# An antibody Fv against a Paenibacillus DUF2007 protein

The target is a DUF2007 domain-containing protein from Paenibacillus: MFKDRDKAIVRFSGEKEALRAVSSLLVDREVDFVFHKDKGGYLRTIDMLERKAWIALHKELAEKHPALEIKLW

The starting Fv, numbered sequentially along each chain, is: VH: QVQLVQSGGGVVQPRRSLRLSCAASGFTFSELDMHWVRQAPGKGLEWVAVIWYDGSKKYYADSVKGRFTVSRDNSKNTLYLQMNSLRAEDTSVYYCARMNNNGDGDYFDMRFLKTWGQGTLVTVSS VL: QPVLTQPPSASGSPGQRVTISCSGSSSNIGSSDVNWYQQLPGTAPKLLIYSNNQRLSGVPDRFSGSKSGTSASLAISGLQSEDEAVYYCAAFGSSDSSEVVFGGGTKLTVL

Structure prediction before any mutation:
């Protein structure tokens, strides 16, 4: 858990439906990303996100997708 | 602000060559695949070529294979299309376009041509 | 010849609904998300619908996309004069993971 960064490349792991929801929010925010099916599937942002931005994204998605995980890259 | 600014078009005789350029800004060019798509006057879109983010793989439409070469210079954020042995049927507006993604992680899902350049007209005429 | 089949034209009056079909095969639409591009007269194409049914930010909700089997559809409700454009469906081909395949385009006329 990497809690002290102001900006980071962010990795989202979860079921495909959850990752599609992440992708839509990233597209809306003009954040580029790579999707990988390997290792259970994940999205990695290409752009760095500020701490408040990735916290807000996780909070928005957590209710509908409680198994969604976020790690700093 | 993401931008793709194209240059290098013009009128050229058959069997001659042209090199198109596409200058990128506002995104991490070295992490995203780039495509060329063309459109003949009054016709639809035709995919031409792709080059992977790191330049490691290139694919071409059969209609241009062996004659066109796609390349990129990630230090200059620039995509190129070298067009050799030009034919009348190559007359088109040429667009560069960027993916929102790259080829390493692909299932053909969550991939699309997000940003397009303004287009460059190439006319091959005797 | 385009890989995906679209009707060459479509039309409707202001306020009406039109649907533009896109037909492919198991090697493209059957195994790939479908995207839709709008090309206004004299301009470059722009992304309209991605991942089958997701609207790009700023696209009105009267535009909607769907995919079923090897076919896809773009629906436009509440037609407006500014919707007059050419619409292209696109997918990725299964034999070449990076190749984009396009439909032939549908010219929408608003009467």
């Amino acid at each position: 858990m990497f809690k002290d960064r102001d900006k980071a490349i962010v990795r989202f792991s979860g079921e495909k439906e959850a990752l599609r929801a992440v992708s839509s929010l990233l597209v809306d925010r003009e954040v580029d990303f790579v999707f990988h099916k390997d290792k259970g599937g994940y999205l990695r942002t290409i752009d760095m996100l500020e701490r408040k931005a990735w916290i807000a994204l996780h909070k928005e998605l957590a209710e509908k997708h409680p198994a969604l995980e976020i790690k700093l890259w | 602000q993401v931008q793709l600014v194209q240059s290098g078009g013009g009128v050229v005789q058959p069997r001659r060559s042209l090199r198109l350029s596409c200058a990128a800004s506002g995104f991490t060019f070295s992490e995203l695949d780039m495509h060329w798509v063309r459109q003949a006057p009054g016709k639809g879109l035709e995919w031409v070529a792709v080059i992977w983010y790191d330049g490691s793989k290139k694919y071409y439409a059969d209609s241009v294979k062996g004659r066109f070469t796609v390349s990129r210079d990630n230090s200059k954020n620039t995509l190129y299309l070298q067009m050799n042995s030009l034919r009348a049927e190559d007359t088109s507006v040429y667009y560069c376009a960027r993916m929102n993604n790259n080829g390493d992680g692909d299932y053909f899902d969550m991939r699309f041509l997000k940003t397009w350049g303004q287009g460059t007209l190439v006319t091959v005429s005797s | 010849q385009p890989v995906l089949t679209q009707p060459p034209s479509a039309s409707g009056s202001p306020g009406q609904r039109v649907t533009i079909s896109c037909s492919g095969s198991s090697s493209n639409i059957g195994s790939s998300d479908v995207n839709w591009y709008q090309q206004l007269p004299g301009t470059a194409p722009k992304l309209l619908i991605y991942s089958n049914n997701q609207r790009l930010s700023g696209v009105p909700d009267r535009f909607s996309g769907s995919k079923s089997g090897t076919s896809a559809s773009l629906a436009i409700s509440g037609l407006q004069s500014e919707d007059e454009a050419v619409y292209y469906c696109a997918a990725f081909g299964s034999s070449d993971s990076s190749e984009v395949v396009f439909g032939g385009g549908t010219k929408l006329t608003v009467l």

All structures and outcomes come from comparing computed predictions, and none is measured.

## Charged contacts and the target helix

The first candidate mutates heavy T to N at position 28, R to E at 98 and Y to E at 107, plus light Y to R at 50. It is a far poorer predicted binder than the start, with no reliable placement. Originally, heavy T28 rests on target I46, heavy Y107 on target F35 and K37, and light Y50 on target V27. Heavy R98 pairs with target D32, which glutamate would probably repel.

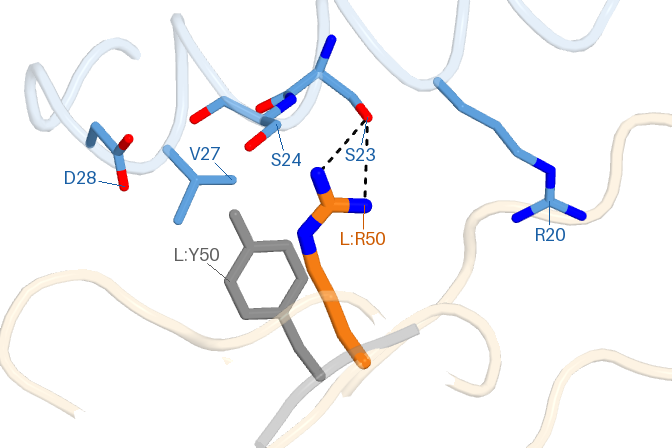
Light Y to R at position 50 is shown with target S24, V27 and D28, the old side chain gray, the new orange and the target blue. Only one of the repeated predictions is pictured each time, with dashes for its possible hydrogen bonds; the description keeps to bonds found in a majority of the models.

Next come heavy D to R at position 109 and M to P at 110, with light D to Y at 33 and Q to K at 54. These are predicted to diminish binding sharply, leaving the docking uncertain. Both acids had paired with the target's basic K16/R20 patch, the methionine lay between helix and strand, and the glutamine bonded to target S24. Lost charge complementarity is a plausible cause.

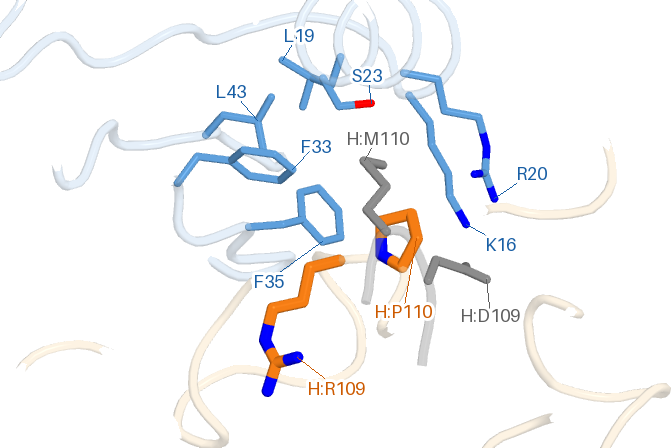
Heavy M to P at position 110 and D to R at 109 are overlaid on the earlier pose near target K16, R20 and F35.

Heavy D to N at position 33, N to Y at 101 and F to T at 108 join light S to Y at 51. This candidate comes out ahead in the prediction and becomes the incumbent. Where serine only grazed target R20, light Y51 lies against it, bonds to it through the backbone and hydrogen-bonds to target S23. That may outweigh losing the salt bridge from heavy D109 to target R20. Heavy Y101 trades a backbone bond with target F35 for packing; the other two positions make no lasting contact.

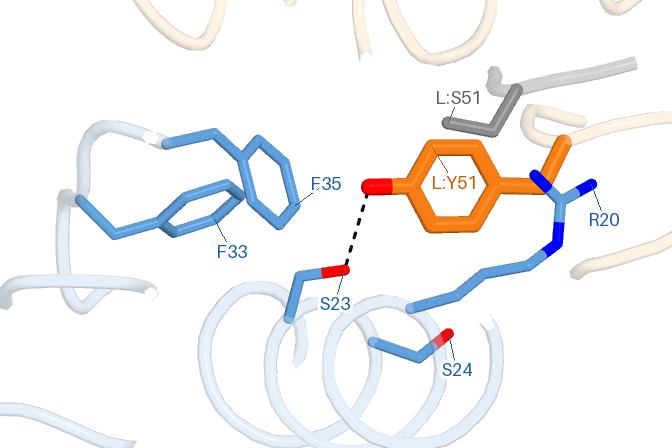
Light S to Y at position 51 appears beside target R20, S23 and S24.

Light S to N at position 32, alone, is predicted to boost binding and is kept. Neither residue holds onto the target, so direct contacts do not explain the gain. Elsewhere, light S57 meets target D28 and heavy N102 leaves target V34.

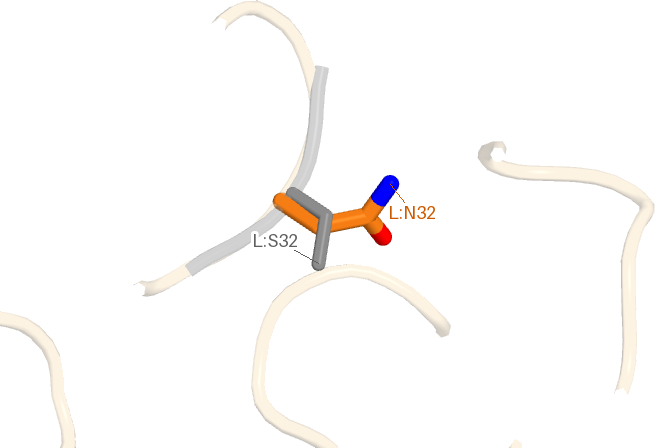
Light S to N at position 32 is shown with no target residue nearby.

A candidate with heavy L to R at position 32, M to D at 110 and K to V at 114, plus light D to W at 33, falls far behind in the prediction. No dependable complex emerges. It gives up the salt bridge from light D33 to target R20, and aspartate probably cannot replace methionine's nonpolar packing on target K16, R20 and F35.

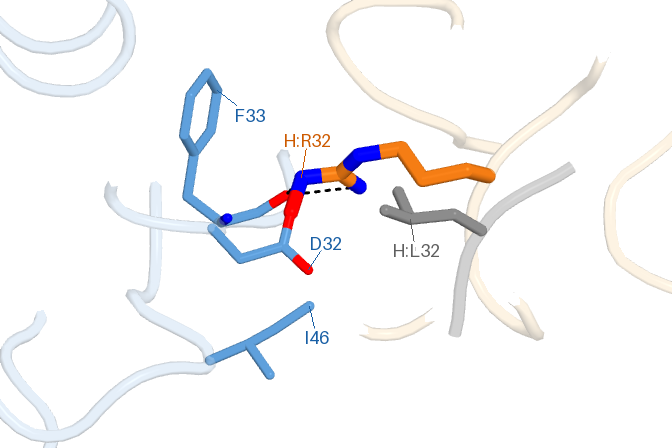
Heavy L to R at position 32 appears with target D32, F33 and I46.

Heavy R to N at position 98, D to F at 106 and K to M at 114, with light Y to Q at 50, give a much poorer predicted binder, again without a trustworthy pose. Likely costs are the salt bridge from heavy R98 to target D32 and the contacts of light Y50 with target S24 and V27.

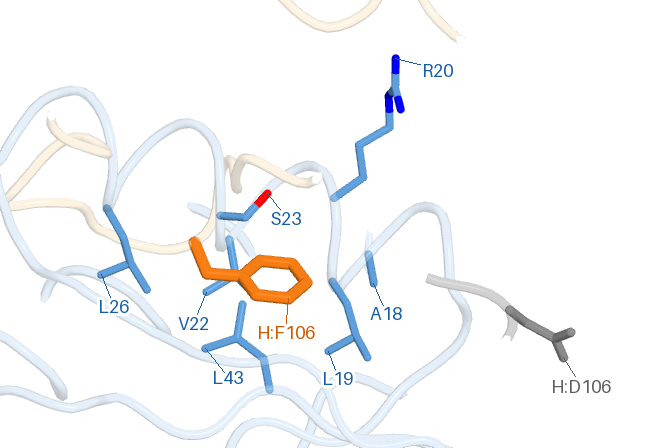
Heavy D to F at position 106 is overlaid on the earlier pose near target L19, R20 and S23.

## Heavy CDR3 and the target strand

The next candidate carries heavy Y to N at position 101, G to P at 105 and M to F at 110, plus light Y to S at 51. It comes out far behind in the prediction. Heavy N101 recovers its bond to the target F35 backbone and heavy F110 still packs, but light S51 only brushes target R20. Losing the tyrosine's hold may matter, as may stiffening the loop with proline.

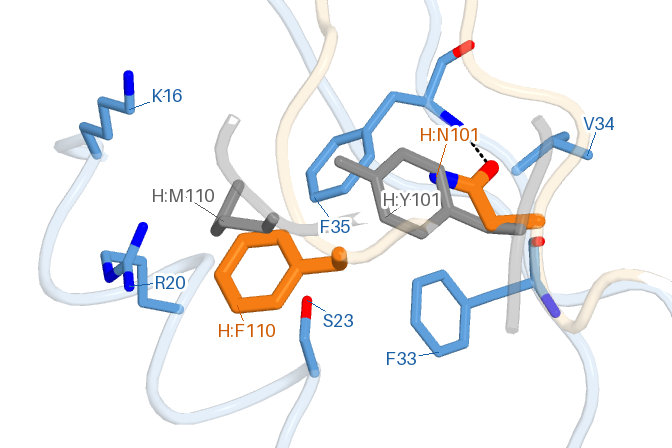
Heavy M to F at position 110 and Y to N at 101 appear with target R20, F33 and F35.

Heavy F to Y at position 27, M to Q at 99, Y to G at 101 and G to N at 103 make a better predicted binder, the new incumbent. Heavy G101 replaces ring packing with a backbone-to-backbone bond to target F33. Heavy N103 now bonds to the target F35 backbone, and heavy D104 engages target F35 and H36. Positions 27 and 99 hardly touch the target. Removing the ring plausibly lets the loop pair with the strand, though no mutation is isolated.

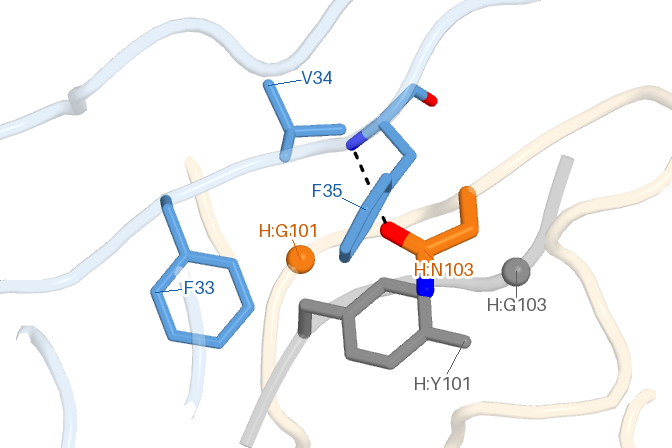
Heavy Y to G at position 101 and G to N at 103 appear beside target F33, V34 and F35.

Heavy T to I at position 28, D to R at 109 and M to R at 110, with light Y to S at 51, are predicted to diminish binding greatly. The pose is unresolved. Two arginines replace residues that engaged target K16 and R20, suggesting repulsion, and the light Y51 ring is gone too.

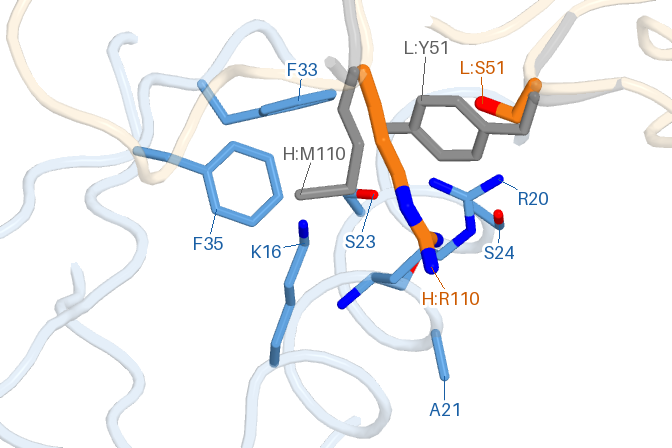
Heavy M to R at position 110 and light Y to S at 51 are overlaid on the earlier pose near target K16, R20 and S23.

With heavy T to S at position 28, N to T at 102, D to N at 104 and F to A at 112, the candidate lands far behind in the prediction. Heavy N104 keeps the bond to target K37 but loses those to target F35 and H36, while heavy S28 scarcely reaches target I46. The strand pairing seems to loosen.

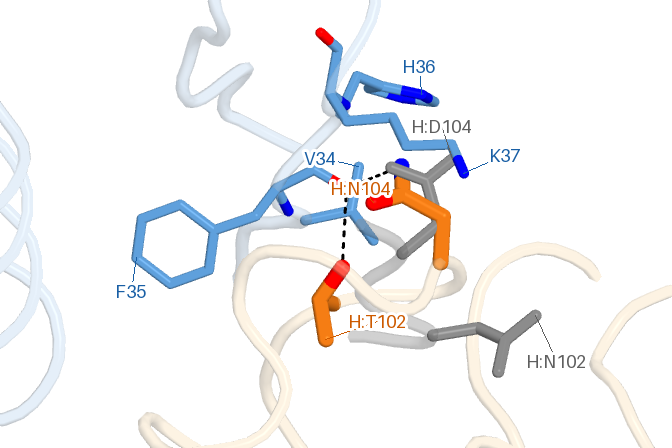
Heavy D to N at position 104 and N to T at 102 appear with target F35, H36 and K37.

Heavy K to H at position 114 leaves predicted binding about level and is not kept. The lysine has no stable contact in the incumbent, and histidine merely skims target V27.

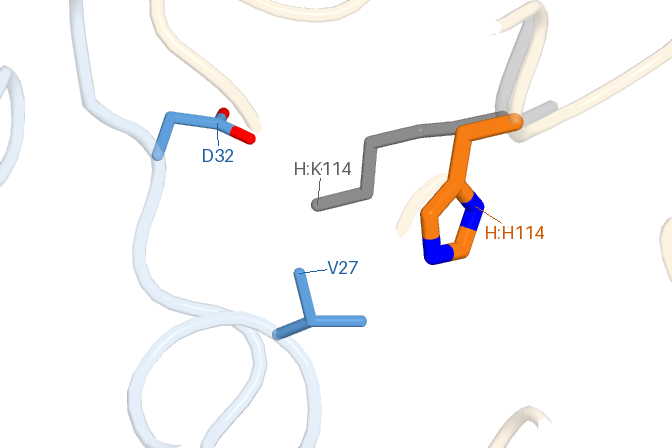
Heavy K to H at position 114 is shown near target V27 and D32.

Heavy Y to H at position 27, R to Y at 98, G to Y at 101 and G to R at 105 yield a far poorer predicted binder. Heavy Y98 cannot replace the salt bridge to target D32. Heavy Y101 leans on target F35, but the main-chain pairing with target F33 and F35 disappears, perhaps because the ring holds the loop away.

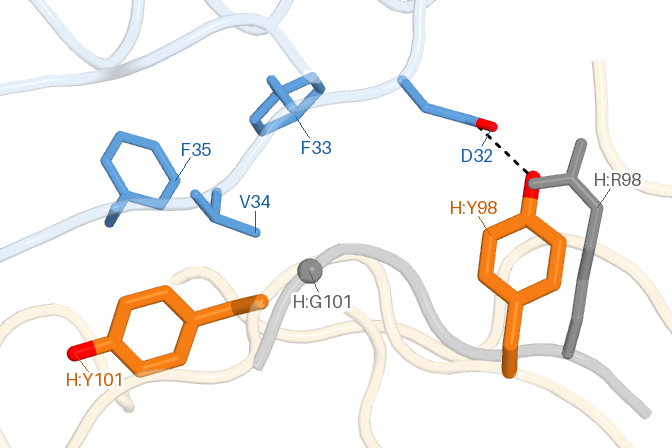
Heavy G to Y at position 101 and R to Y at 98 appear with target D32, F33 and F35.

Another candidate combines heavy N to D at position 33, Q to N at 99 and M to L at 110 with light S to T at 97, and comes out behind in the prediction. Leucine keeps methionine's partners, and the other sites lie off the interface. Yet heavy G101 and N103 lose their strand bonds, suggesting an indirect change in loop shape.

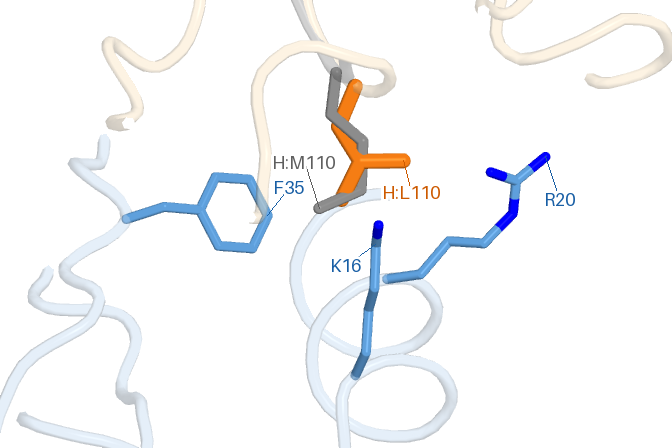
Heavy M to L at position 110 is shown against target K16, R20 and F35.

## Where helix and strand meet

Heavy E to Q at position 31, L to Y at 32 and G to S at 105, with light Y to H at 51, are predicted to diminish binding heavily. Heavy Q31 reduces a salt bridge with target R44 to a hydrogen bond, while light H51 still reaches target R20 and S23. Heavy Y32 bonds to the target F33 backbone, but apparently cannot compensate for the strand bonds lost by heavy G101 and N103.

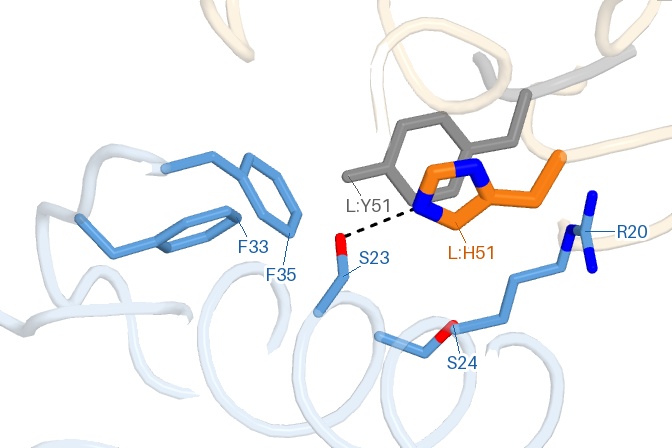
Light Y to H at position 51 appears beside target R20, S23 and S24.

Heavy N to I at position 102, Y to T at 107 and D to W at 109, plus light Y to S at 51, put the candidate far behind in the prediction. Heavy Y107 had nestled among target K16, L19, F35, H36 and G41; threonine retains only F35. Heavy W109 packs broadly but forfeits the salt bridge to target K16, and light S51 nearly lets go of the helix.

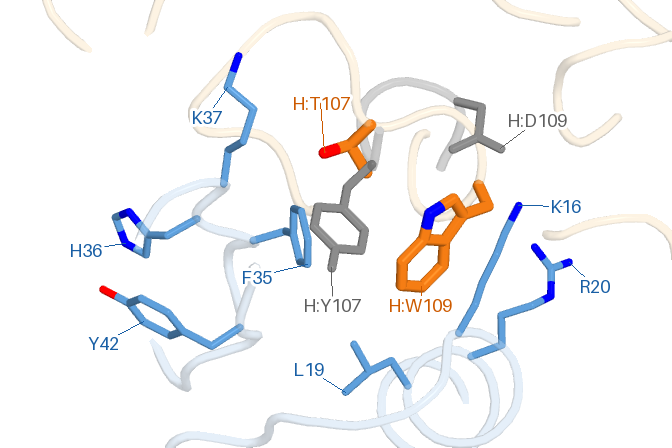
Heavy Y to T at position 107 and D to W at 109 appear with target K16, L19, R20 and F35.

Heavy N to I at position 100 and G to L at 101, with light Y to W at 51 and S to A at 57, make a much poorer predicted binder. Every new side chain packs against the target, but light W51 lacks the bonds to target R20 and S23, and heavy CDR3 loses backbone bonds to target F33 and F35. Nonpolar contact seems a poor substitute here.

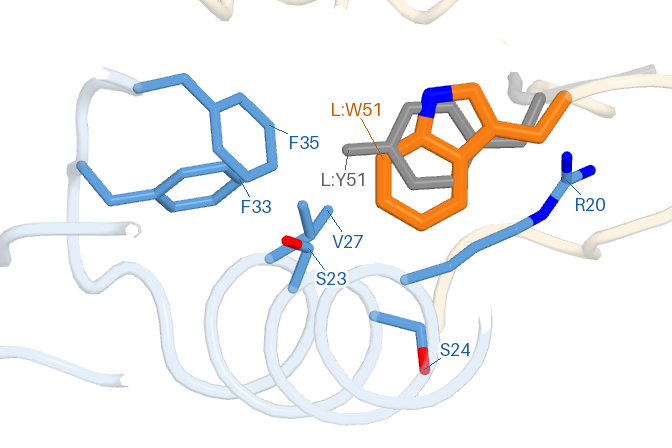
Light Y to W at position 51 is shown with target R20, S23, S24 and V27.

Heavy G to N at position 101 accompanies light Y to S at 51, Q to K at 54 and S to T at 97. The combination comes out far behind in the prediction. None of these light residues now holds the target, and heavy N101 loses the pairing with target F33. A new salt bridge from heavy D104 to target K37 appears insufficient.

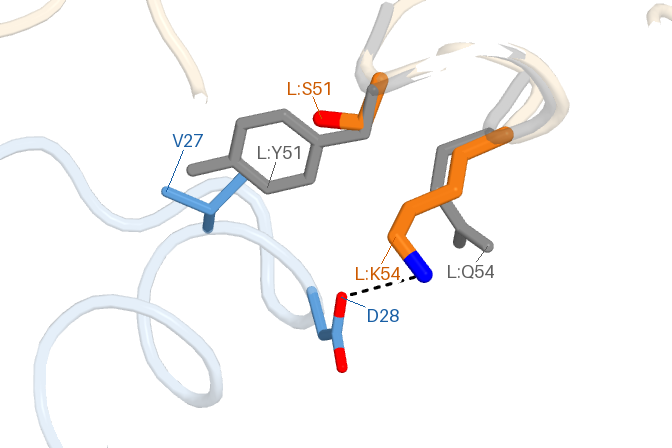
Light Y to S at position 51 and Q to K at 54 appear near target V27 and D28, with the old binder overlaid on the new pose.

Heavy N to F at position 100, by itself, is predicted to diminish binding. The ring settles on target D32 and F33, where asparagine made little contact, but heavy G101 and N103 lose their strand bonds. Bulk here probably displaces the neighbouring backbone.

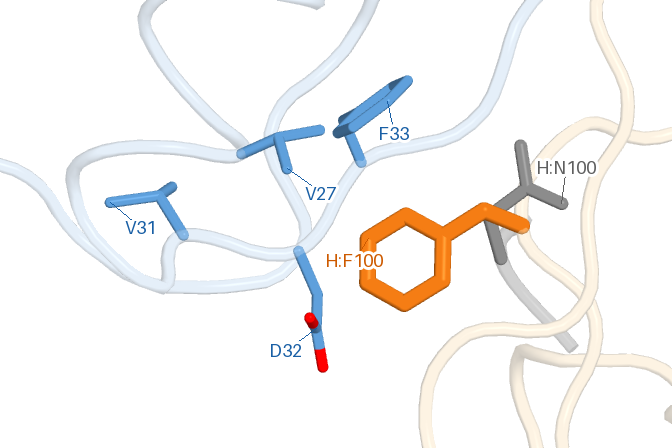
Heavy N to F at position 100 is shown beside target D32 and F33.

## The whole interface

The best design carries heavy Y27, N33, Q99, G101, N103 and T108, with light N32 and Y51. It is a far better predicted binder than the start, with a confidently modelled interface.

Its sequence is: VH: QVQLVQSGGGVVQPRRSLRLSCAASGYTFSELNMHWVRQAPGKGLEWVAVIWYDGSKKYYADSVKGRFTVSRDNSKNTLYLQMNSLRAEDTSVYYCARQNGNNDGDYTDMRFLKTWGQGTLVTVSS VL: QPVLTQPPSASGSPGQRVTISCSGSSSNIGSNDVNWYQQLPGTAPKLLIYYNNQRLSGVPDRFSGSKSGTSASLAISGLQSEDEAVYYCAAFGSSDSSEVVFGGGTKLTVL

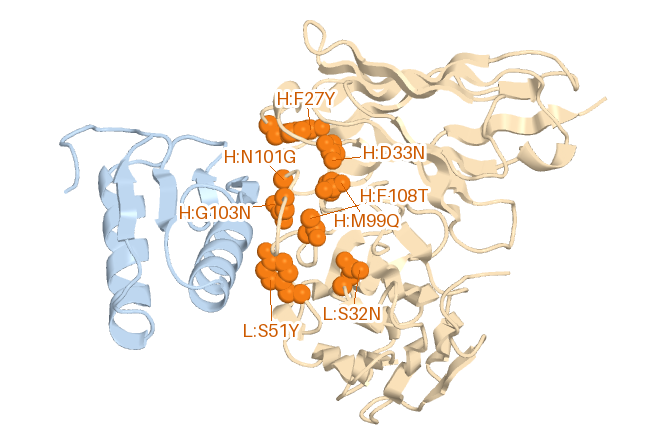
The final complex shows the target in pale blue, the binder in pale orange and side chains changed from the start as orange spheres.

The predictions favor a heavy CDR3 that hydrogen-bonds along target F33 to K37, with glycine at 101, asparagine at 103 and aspartate at 104. Between strand and helix, they favor an aromatic heavy Y107 and a flexible, nonpolar heavy M110. On the helix, light Y51 combines packing with hydrogen bonds, while light Y50 covers target V27. Heavy T28 and L32 pack against target I46.

They also favor matched charges: heavy E31, R98 and D109 opposite target R44, D32 and K16, respectively, and light D33 opposite target R20. They disfavor positive charge facing target K16 and R20, replacing light Y51, and bulk at heavy 100 or 101 that costs backbone pairing. Most of these preferences rest on grouped mutations, so the overall pattern is firmer than any single residue's share.